Fitting a minibinder to Immunity protein 50

A tryptophan sits in a loop of Immunity protein 50, offering its broad indole ring to anything that docks alongside. Nearby, the target's strands and loops present a mixture of aromatic, aliphatic and polar side chains. This is the site for a 63-residue minibinder, changed here one swap at a time. All structures and effects on binding are computed predictions, not measurements.

The target sequence is: MCEMNPYLYGEIIPSTSIGEYRLGIKLNELLNGIDVEYTLKKSRSNTFTHVVDIEGMSFFFDFSTELLIQITVSSGYKGKYKGLIGIGSILIEYKDQISYQLDKEDNDCGLFLPNAPGMWIQTAKWGDDNAPIELISVNKIHKNW

The starting binder is: MSENTKKRVKFAKKILKLAEEGDPNVTAIVEDNKKTGIVTLKYGIKGRNNPYILKVKKKYLEQ

In the starting model, the binder's first helix meets that tryptophan, Trp126, through Asn4, Arg8 and Phe11, joined by Leu54 from its third strand. Binder residues Ile29, Lys42, Pro51 and Ile53 cover the patch around the target's Phe48 and Phe60. Each round makes a swap in the template, meaning the best design so far, and is judged against it.

Does the P51F variant lose affinity for the target? No, it makes a large predicted gain. The proline, in the binder loop before the third strand, rests against the target's Phe48, Phe60, Ile69 and Gln70. Phenylalanine keeps those partners and the backbone hydrogen bond to Gln70, while also reaching the target's Thr47 and Trp145. Nearby contacts shift too, but the likeliest explanation is that the larger ring better fills this mostly hydrophobic patch. P51F joins the template.

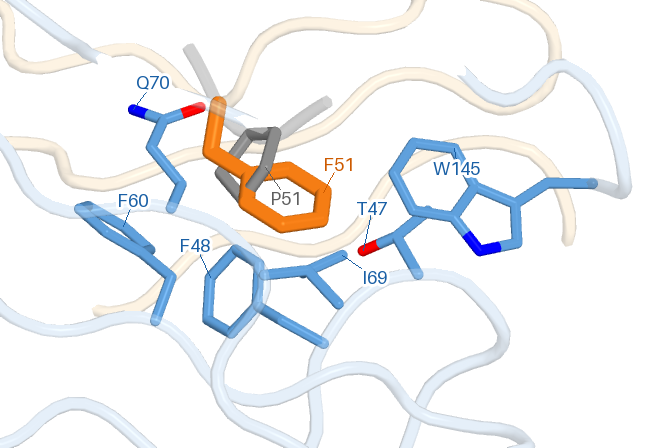
P51F, with the old side chain in gray, the new one in orange, and target residues Thr47, Phe48, Phe60, Ile69, Gln70 and Trp145 in blue. These views use one predicted model apiece and draw its polar contacts as dashes; the text goes by what most predictions agree on, which may be fewer bonds.

Is F11M tolerated without loss of affinity? Yes, and predicted affinity even improves. Both side chains lie against the target's Trp126 from the binder's first helix, so the contacts alone do not explain the gain. Flexible methionine may settle against the indole more comfortably than a rigid ring can. The template now carries P51F and F11M.

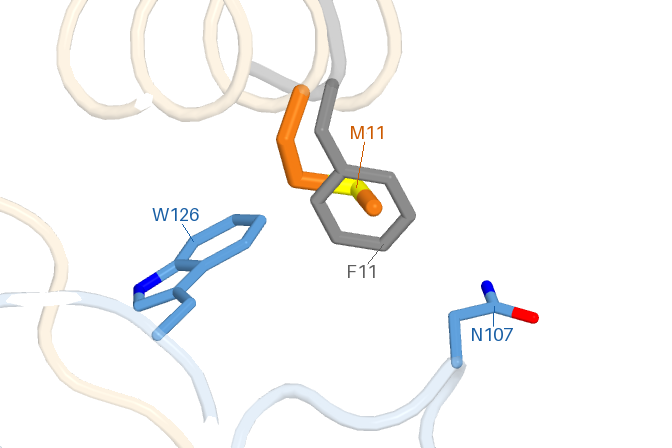
F11M with target residues Asn107 and Trp126.

Does Y43N strengthen, weaken or preserve binding? It weakens it, by this prediction. Tyrosine and asparagine alike only graze the target's Phe48 from the binder's second strand, and no interface contact is lost. Perhaps the tyrosine supports the binder's own fold, since asparagine is smaller and generally less suited to strands. The template keeps Tyr43.

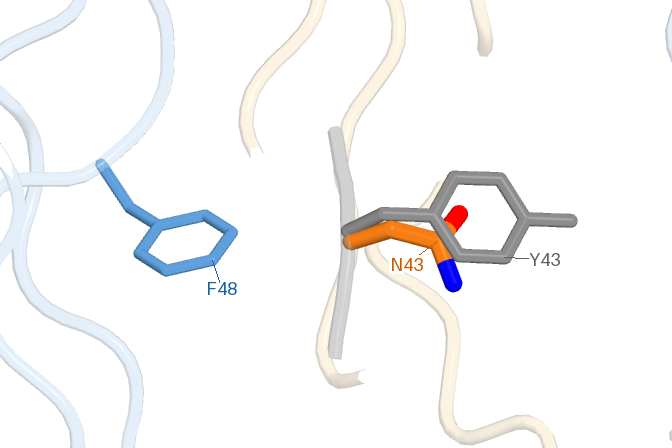
Y43N with target residue Phe48.

Which way does binding move with T27S? Neither way, as modelled. In the binder's first strand, Thr27 hydrogen-bonds to the target's Ser45 and Thr47 and nestles against both, as well as Phe48. Serine keeps only the Phe48 part of that packing but adds hydrogen bonds, including one to the target's Ser43. Polar gains may offset the missing methyl group, and the template stays as it is.

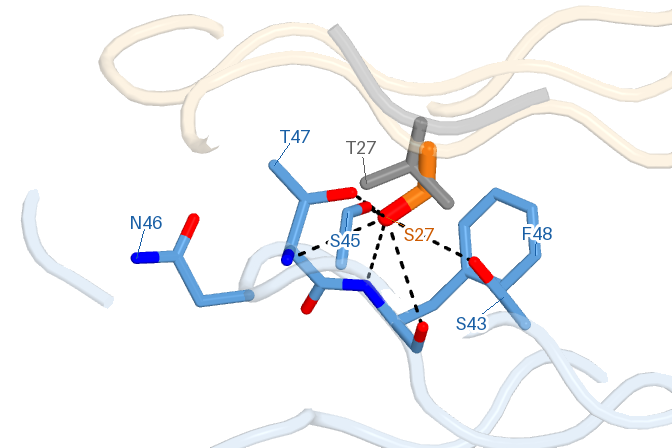
T27S with target residues Ser43, Ser45, Asn46, Thr47 and Phe48.

Does the N49K variant lose affinity? No, predicted affinity is preserved. The binder's loop residue Asn49 hydrogen-bonds to the backbone of the target's His142, whereas lysine forms a salt bridge with the target's Asp103. One polar link seems about as useful as the other, and the swap is not kept.

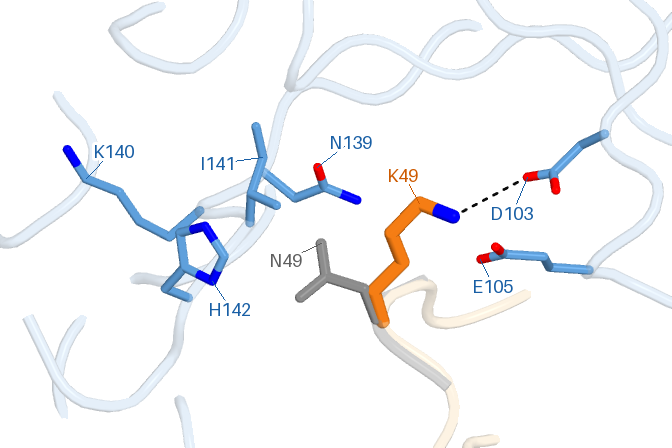
N49K with target residues Asp103, Glu105, Asn139, Lys140, Ile141 and His142.

Is Y60D tolerated? Yes, with computed affinity essentially unchanged. Position 60 lies in the binder's second helix, where neither tyrosine nor aspartate makes lasting contact with the target. That probably explains why replacing an aromatic ring with a negative charge matters so little. Tyr60 stays.

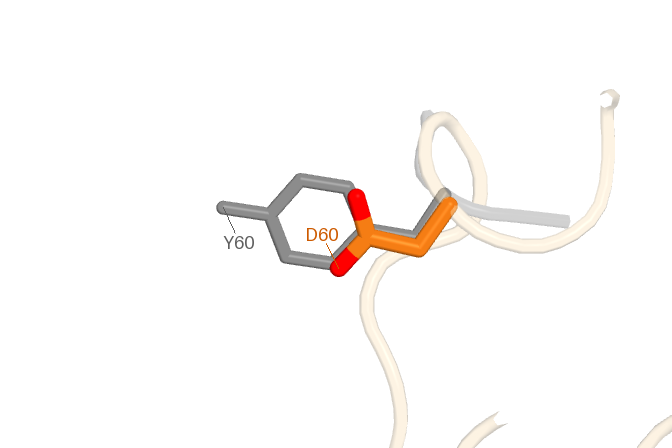
Y60D, with no target residue near enough to draw.

What is the best estimate for K59A: stronger, weaker or preserved binding? Preserved, by this estimate. This neighbor in the binder's second helix also has no steady partner on the target, before or after. Elsewhere, the binder's Arg48 picks up a hydrogen bond to the backbone of the target's Glu105, with no evident benefit. The template is unchanged.

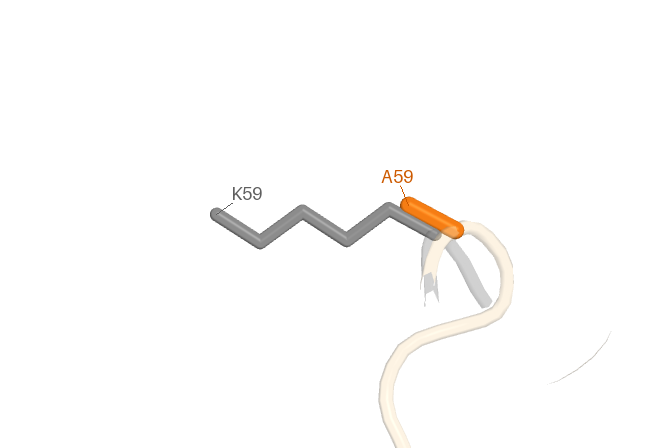
K59A, with no target residue close enough to appear.

In which direction does Y52H shift binding? There is no clear predicted shift. Tyr52, in the binder's third strand, hydrogen-bonds to the target's Asp106 and leans on both Asp106 and Trp120. Histidine retains the hydrogen bond and the Trp120 contact, suggesting that a smaller polar ring can do much the same job. The template retains tyrosine.

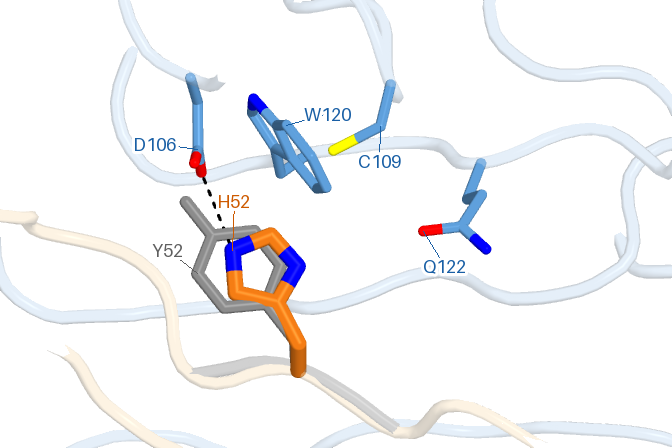
Y52H with target residues Asp106, Cys109, Trp120 and Gln122.

Does N49L cost the binder affinity? No, modelled affinity holds. Leucine cannot make the loop asparagine's hydrogen bond to the target's His142 backbone, and instead lies against the target's Asn139 and Ile141. The binder's Phe51 also loses touch with the target's Trp145. The gains and losses apparently balance, and the swap is set aside.

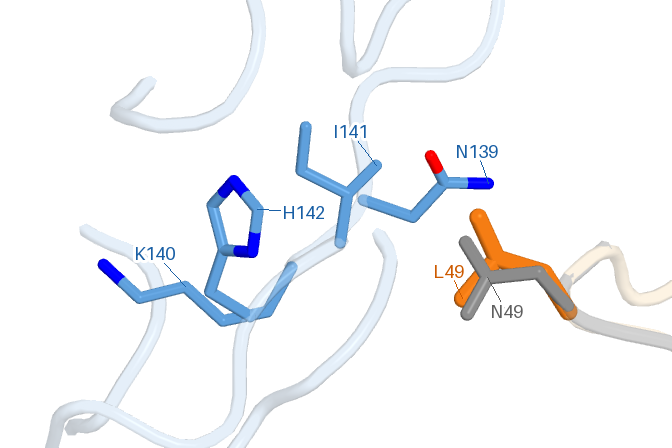
N49L with target residues Asn139, Lys140, Ile141 and His142.

Can the binder take R48A without losing affinity? Yes, the prediction is about the same. Arg48, in the same binder loop, forms a salt bridge with the target's Asp106, while alanine merely brushes the target's Ile141. Meanwhile, the binder's Phe51 exchanges its contact with target Trp145 for one with Ile141. The salt bridge looks dispensable, but with nothing gained, Arg48 stays.

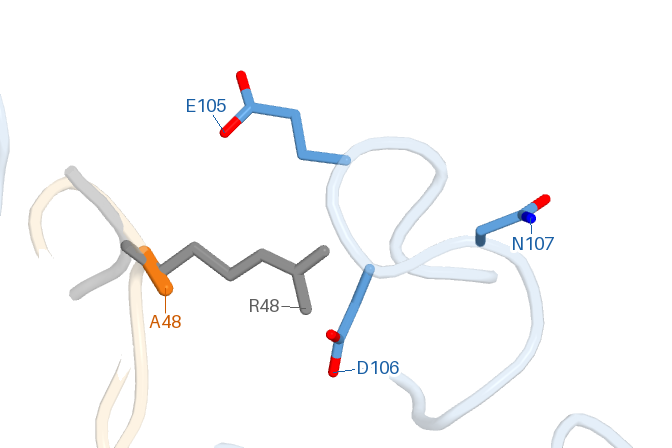
R48A with target residues Glu105, Asp106 and Asn107.

Should we expect N49D to strengthen, weaken or preserve binding? It is predicted to preserve it. Aspartate lacks the amide that donates a hydrogen bond to the target's His142 backbone, and the binder loop instead uses its own backbone to bond with the target's Asn139. This position appears to accept either charge. The template does not change.

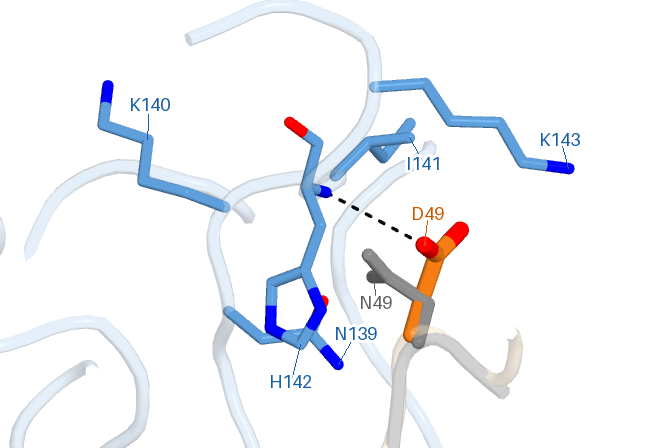
N49D with target residues Asn139, Lys140, Ile141, His142 and Lys143.

For the K42A variant, which way does binding go? Downward: predicted binding deteriorates. The binder's Lys42 extends from the second strand to pair with the target's Asp53 while resting against Phe60. Alanine still touches Phe60 but cannot form the salt bridge. The binder's Thr27 also lets go of target Ser45, and its Phe51 of target Thr47. The lost charge is a plausible cause, especially as the binder's Glu31 sits near Asp53 and lysine may ease the repulsion between them. Lys42 remains in the template.

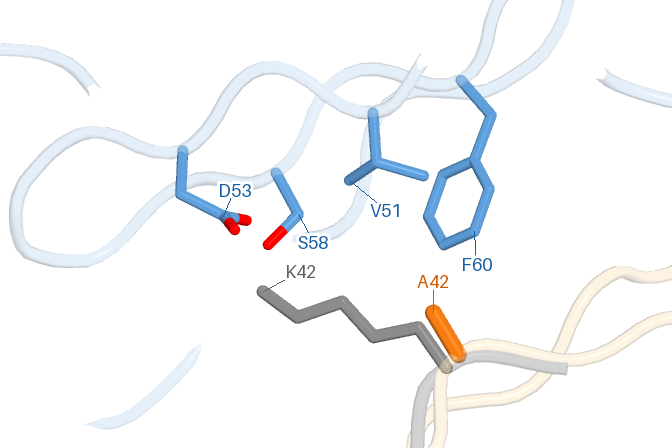
K42A with target residues Val51, Asp53, Ser58 and Phe60.

Is affinity lost with N49T? No, it is expected to stay level. Threonine's hydroxyl can donate a hydrogen bond as asparagine's amide does, and the binder loop keeps its link to the target's His142 backbone. Added packing against the target's Ile141 and His142 brings no clear advantage, so the swap is not carried forward.

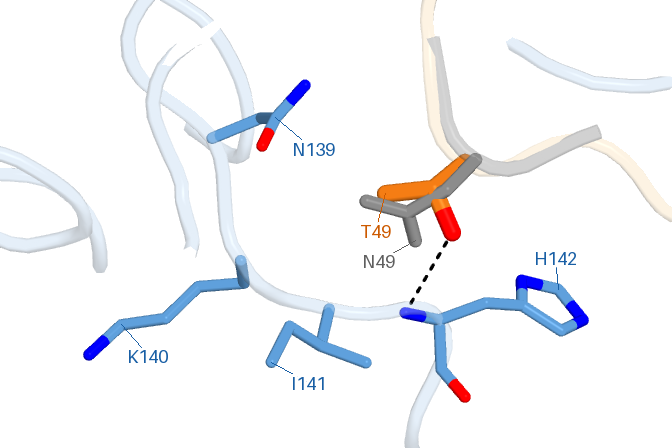
N49T with target residues Asn139, Lys140, Ile141 and His142.

Is R48F tolerated without loss of affinity? Yes, with predicted affinity unchanged. The new ring in the binder loop lies against the target's Asp106 in place of the salt bridge, and its backbone hydrogen-bonds to the target's His142. The binder's Phe51 again trades target Trp145 for Ile141. As with alanine, a positive charge seems unnecessary here, and the template stands.

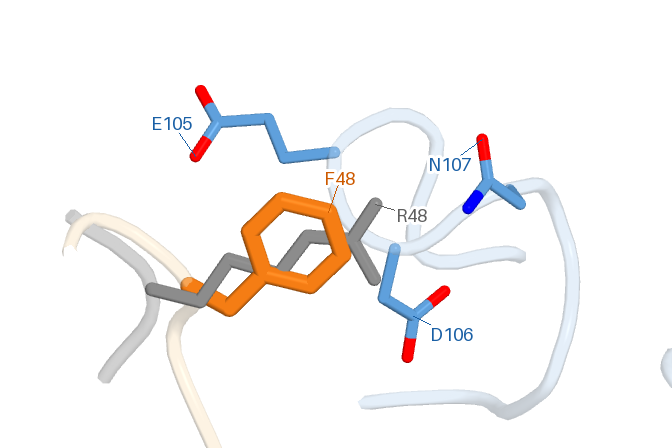
R48F with target residues Glu105, Asp106 and Asn107.

Does R48K leave binding stronger, weaker or the same? The same, by this estimate. Lysine keeps the charge, yet bonds to the backbone of the target's Glu105 instead of pairing with Asp106. The binder's Thr27 adds hydrogen bonds to the target backbone at Asn46 and Thr47. Position 48 of the binder seems to have several equally serviceable arrangements, and arginine stays.

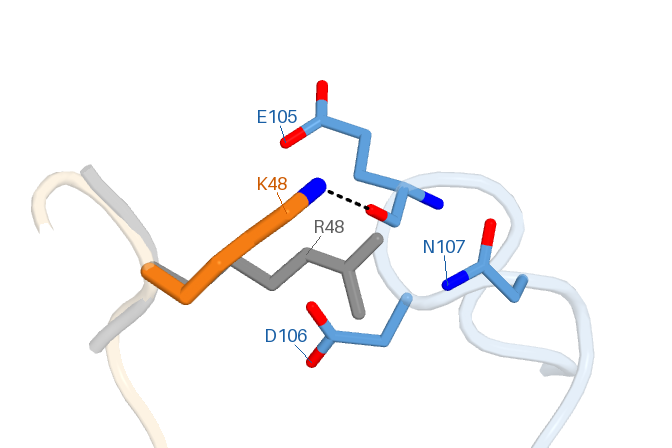
R48K with target residues Glu105, Asp106 and Asn107.

What direction does binding take with G44Q? Downward, in the prediction. Gly44, in the binder's second strand, lightly touches the target's Thr47 and Phe48, whereas glutamine finds no stable partner. The binder's Thr27 loses its hold on target Ser45 and its packing against Thr47, although binder residues Ile29 and Phe51 gain contacts. A side chain where there was none may nudge this part of the interface out of position. The template keeps glycine.

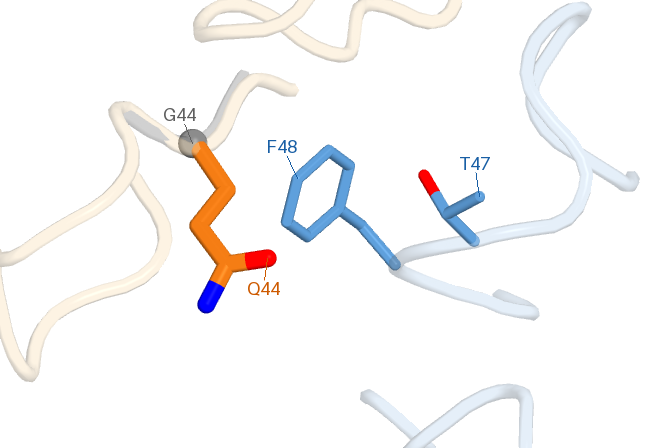
G44Q with target residues Thr47 and Phe48.

Does the N25K variant lose affinity? No, computed affinity is preserved. Either residue, in the loop before the binder's first strand, only skims the target's Thr47. The binder's Thr27 gains a hydrogen bond to that residue's backbone and parts from target Ser45, which suggests that losing Ser45 need not be costly in itself. The swap is not adopted.

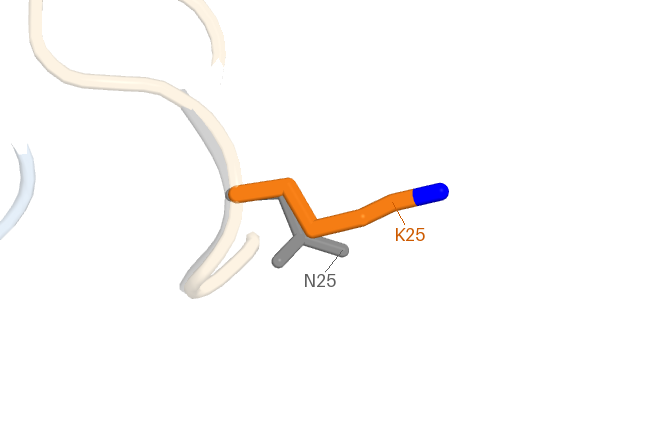
N25K, with no target residue near enough to be shown.

Is N50M tolerated? Yes, with little change in modelled affinity. Asparagine and methionine both rest against the target's Trp120 from the binder loop, and the binder's Thr27 adds a hydrogen bond to the backbone of target Thr47. The greasier side chain finds no new partner, which may be why it adds nothing. Asn50 stays.

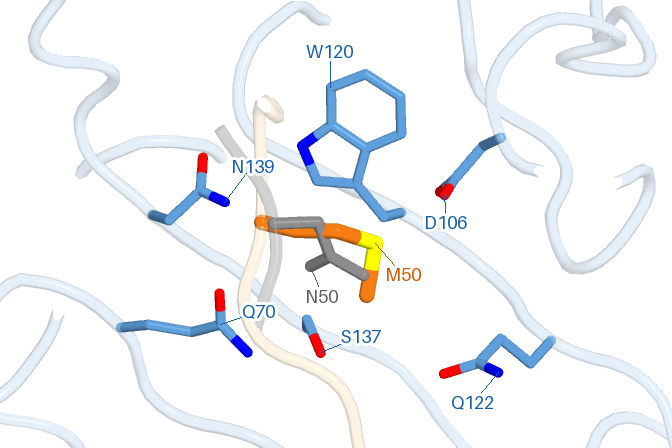
N50M with target residues Gln70, Asp106, Trp120, Gln122, Ser137 and Asn139.

The best design overall carries P51F and F11M. It is predicted to bind far better than the starting binder, and its interface is modelled with confidence.

Its sequence is: MSENTKKRVKMAKKILKLAEEGDPNVTAIVEDNKKTGIVTLKYGIKGRNNFYILKVKKKYLEQ

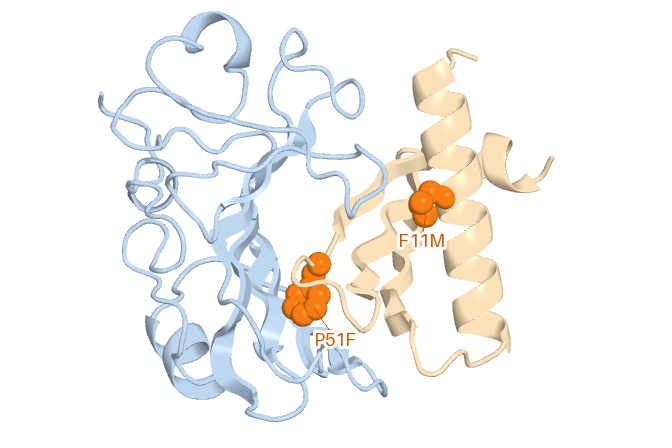
The whole final complex, with the target in pale blue, the binder in pale orange, and the side chains changed by P51F and F11M as orange spheres.

So what does this target want from a binder? Above all, the predictions favor a large hydrophobic ring at binder position 51, seated among the target's Phe48, Phe60, Ile69 and Gln70. Against the target's Trp126 they prefer methionine to phenylalanine at position 11, alongside the binder's Lys7, Arg8 and Leu54. They also favor a long, positive side chain at binder position 42, opposite the target's Asp53. The binder's Ile29 and Ile53 supply further hydrophobic packing, though no swap tests their importance.

Other binder positions are more forgiving in these models. Either small hydroxyl side chain serves at 27, and either tyrosine or histidine at 52. Positions 48 and 49 accept very different chemistries without improving, and the swaps tried at 25, 50, 59 and 60 are neutral too. The changes to avoid, by these predictions, are trimming the binder's Lys42 to alanine, replacing its Tyr43 with asparagine, and putting a side chain as bulky as glutamine at Gly44. That stretch of the second strand seems best left intact, even where it hardly meets the target.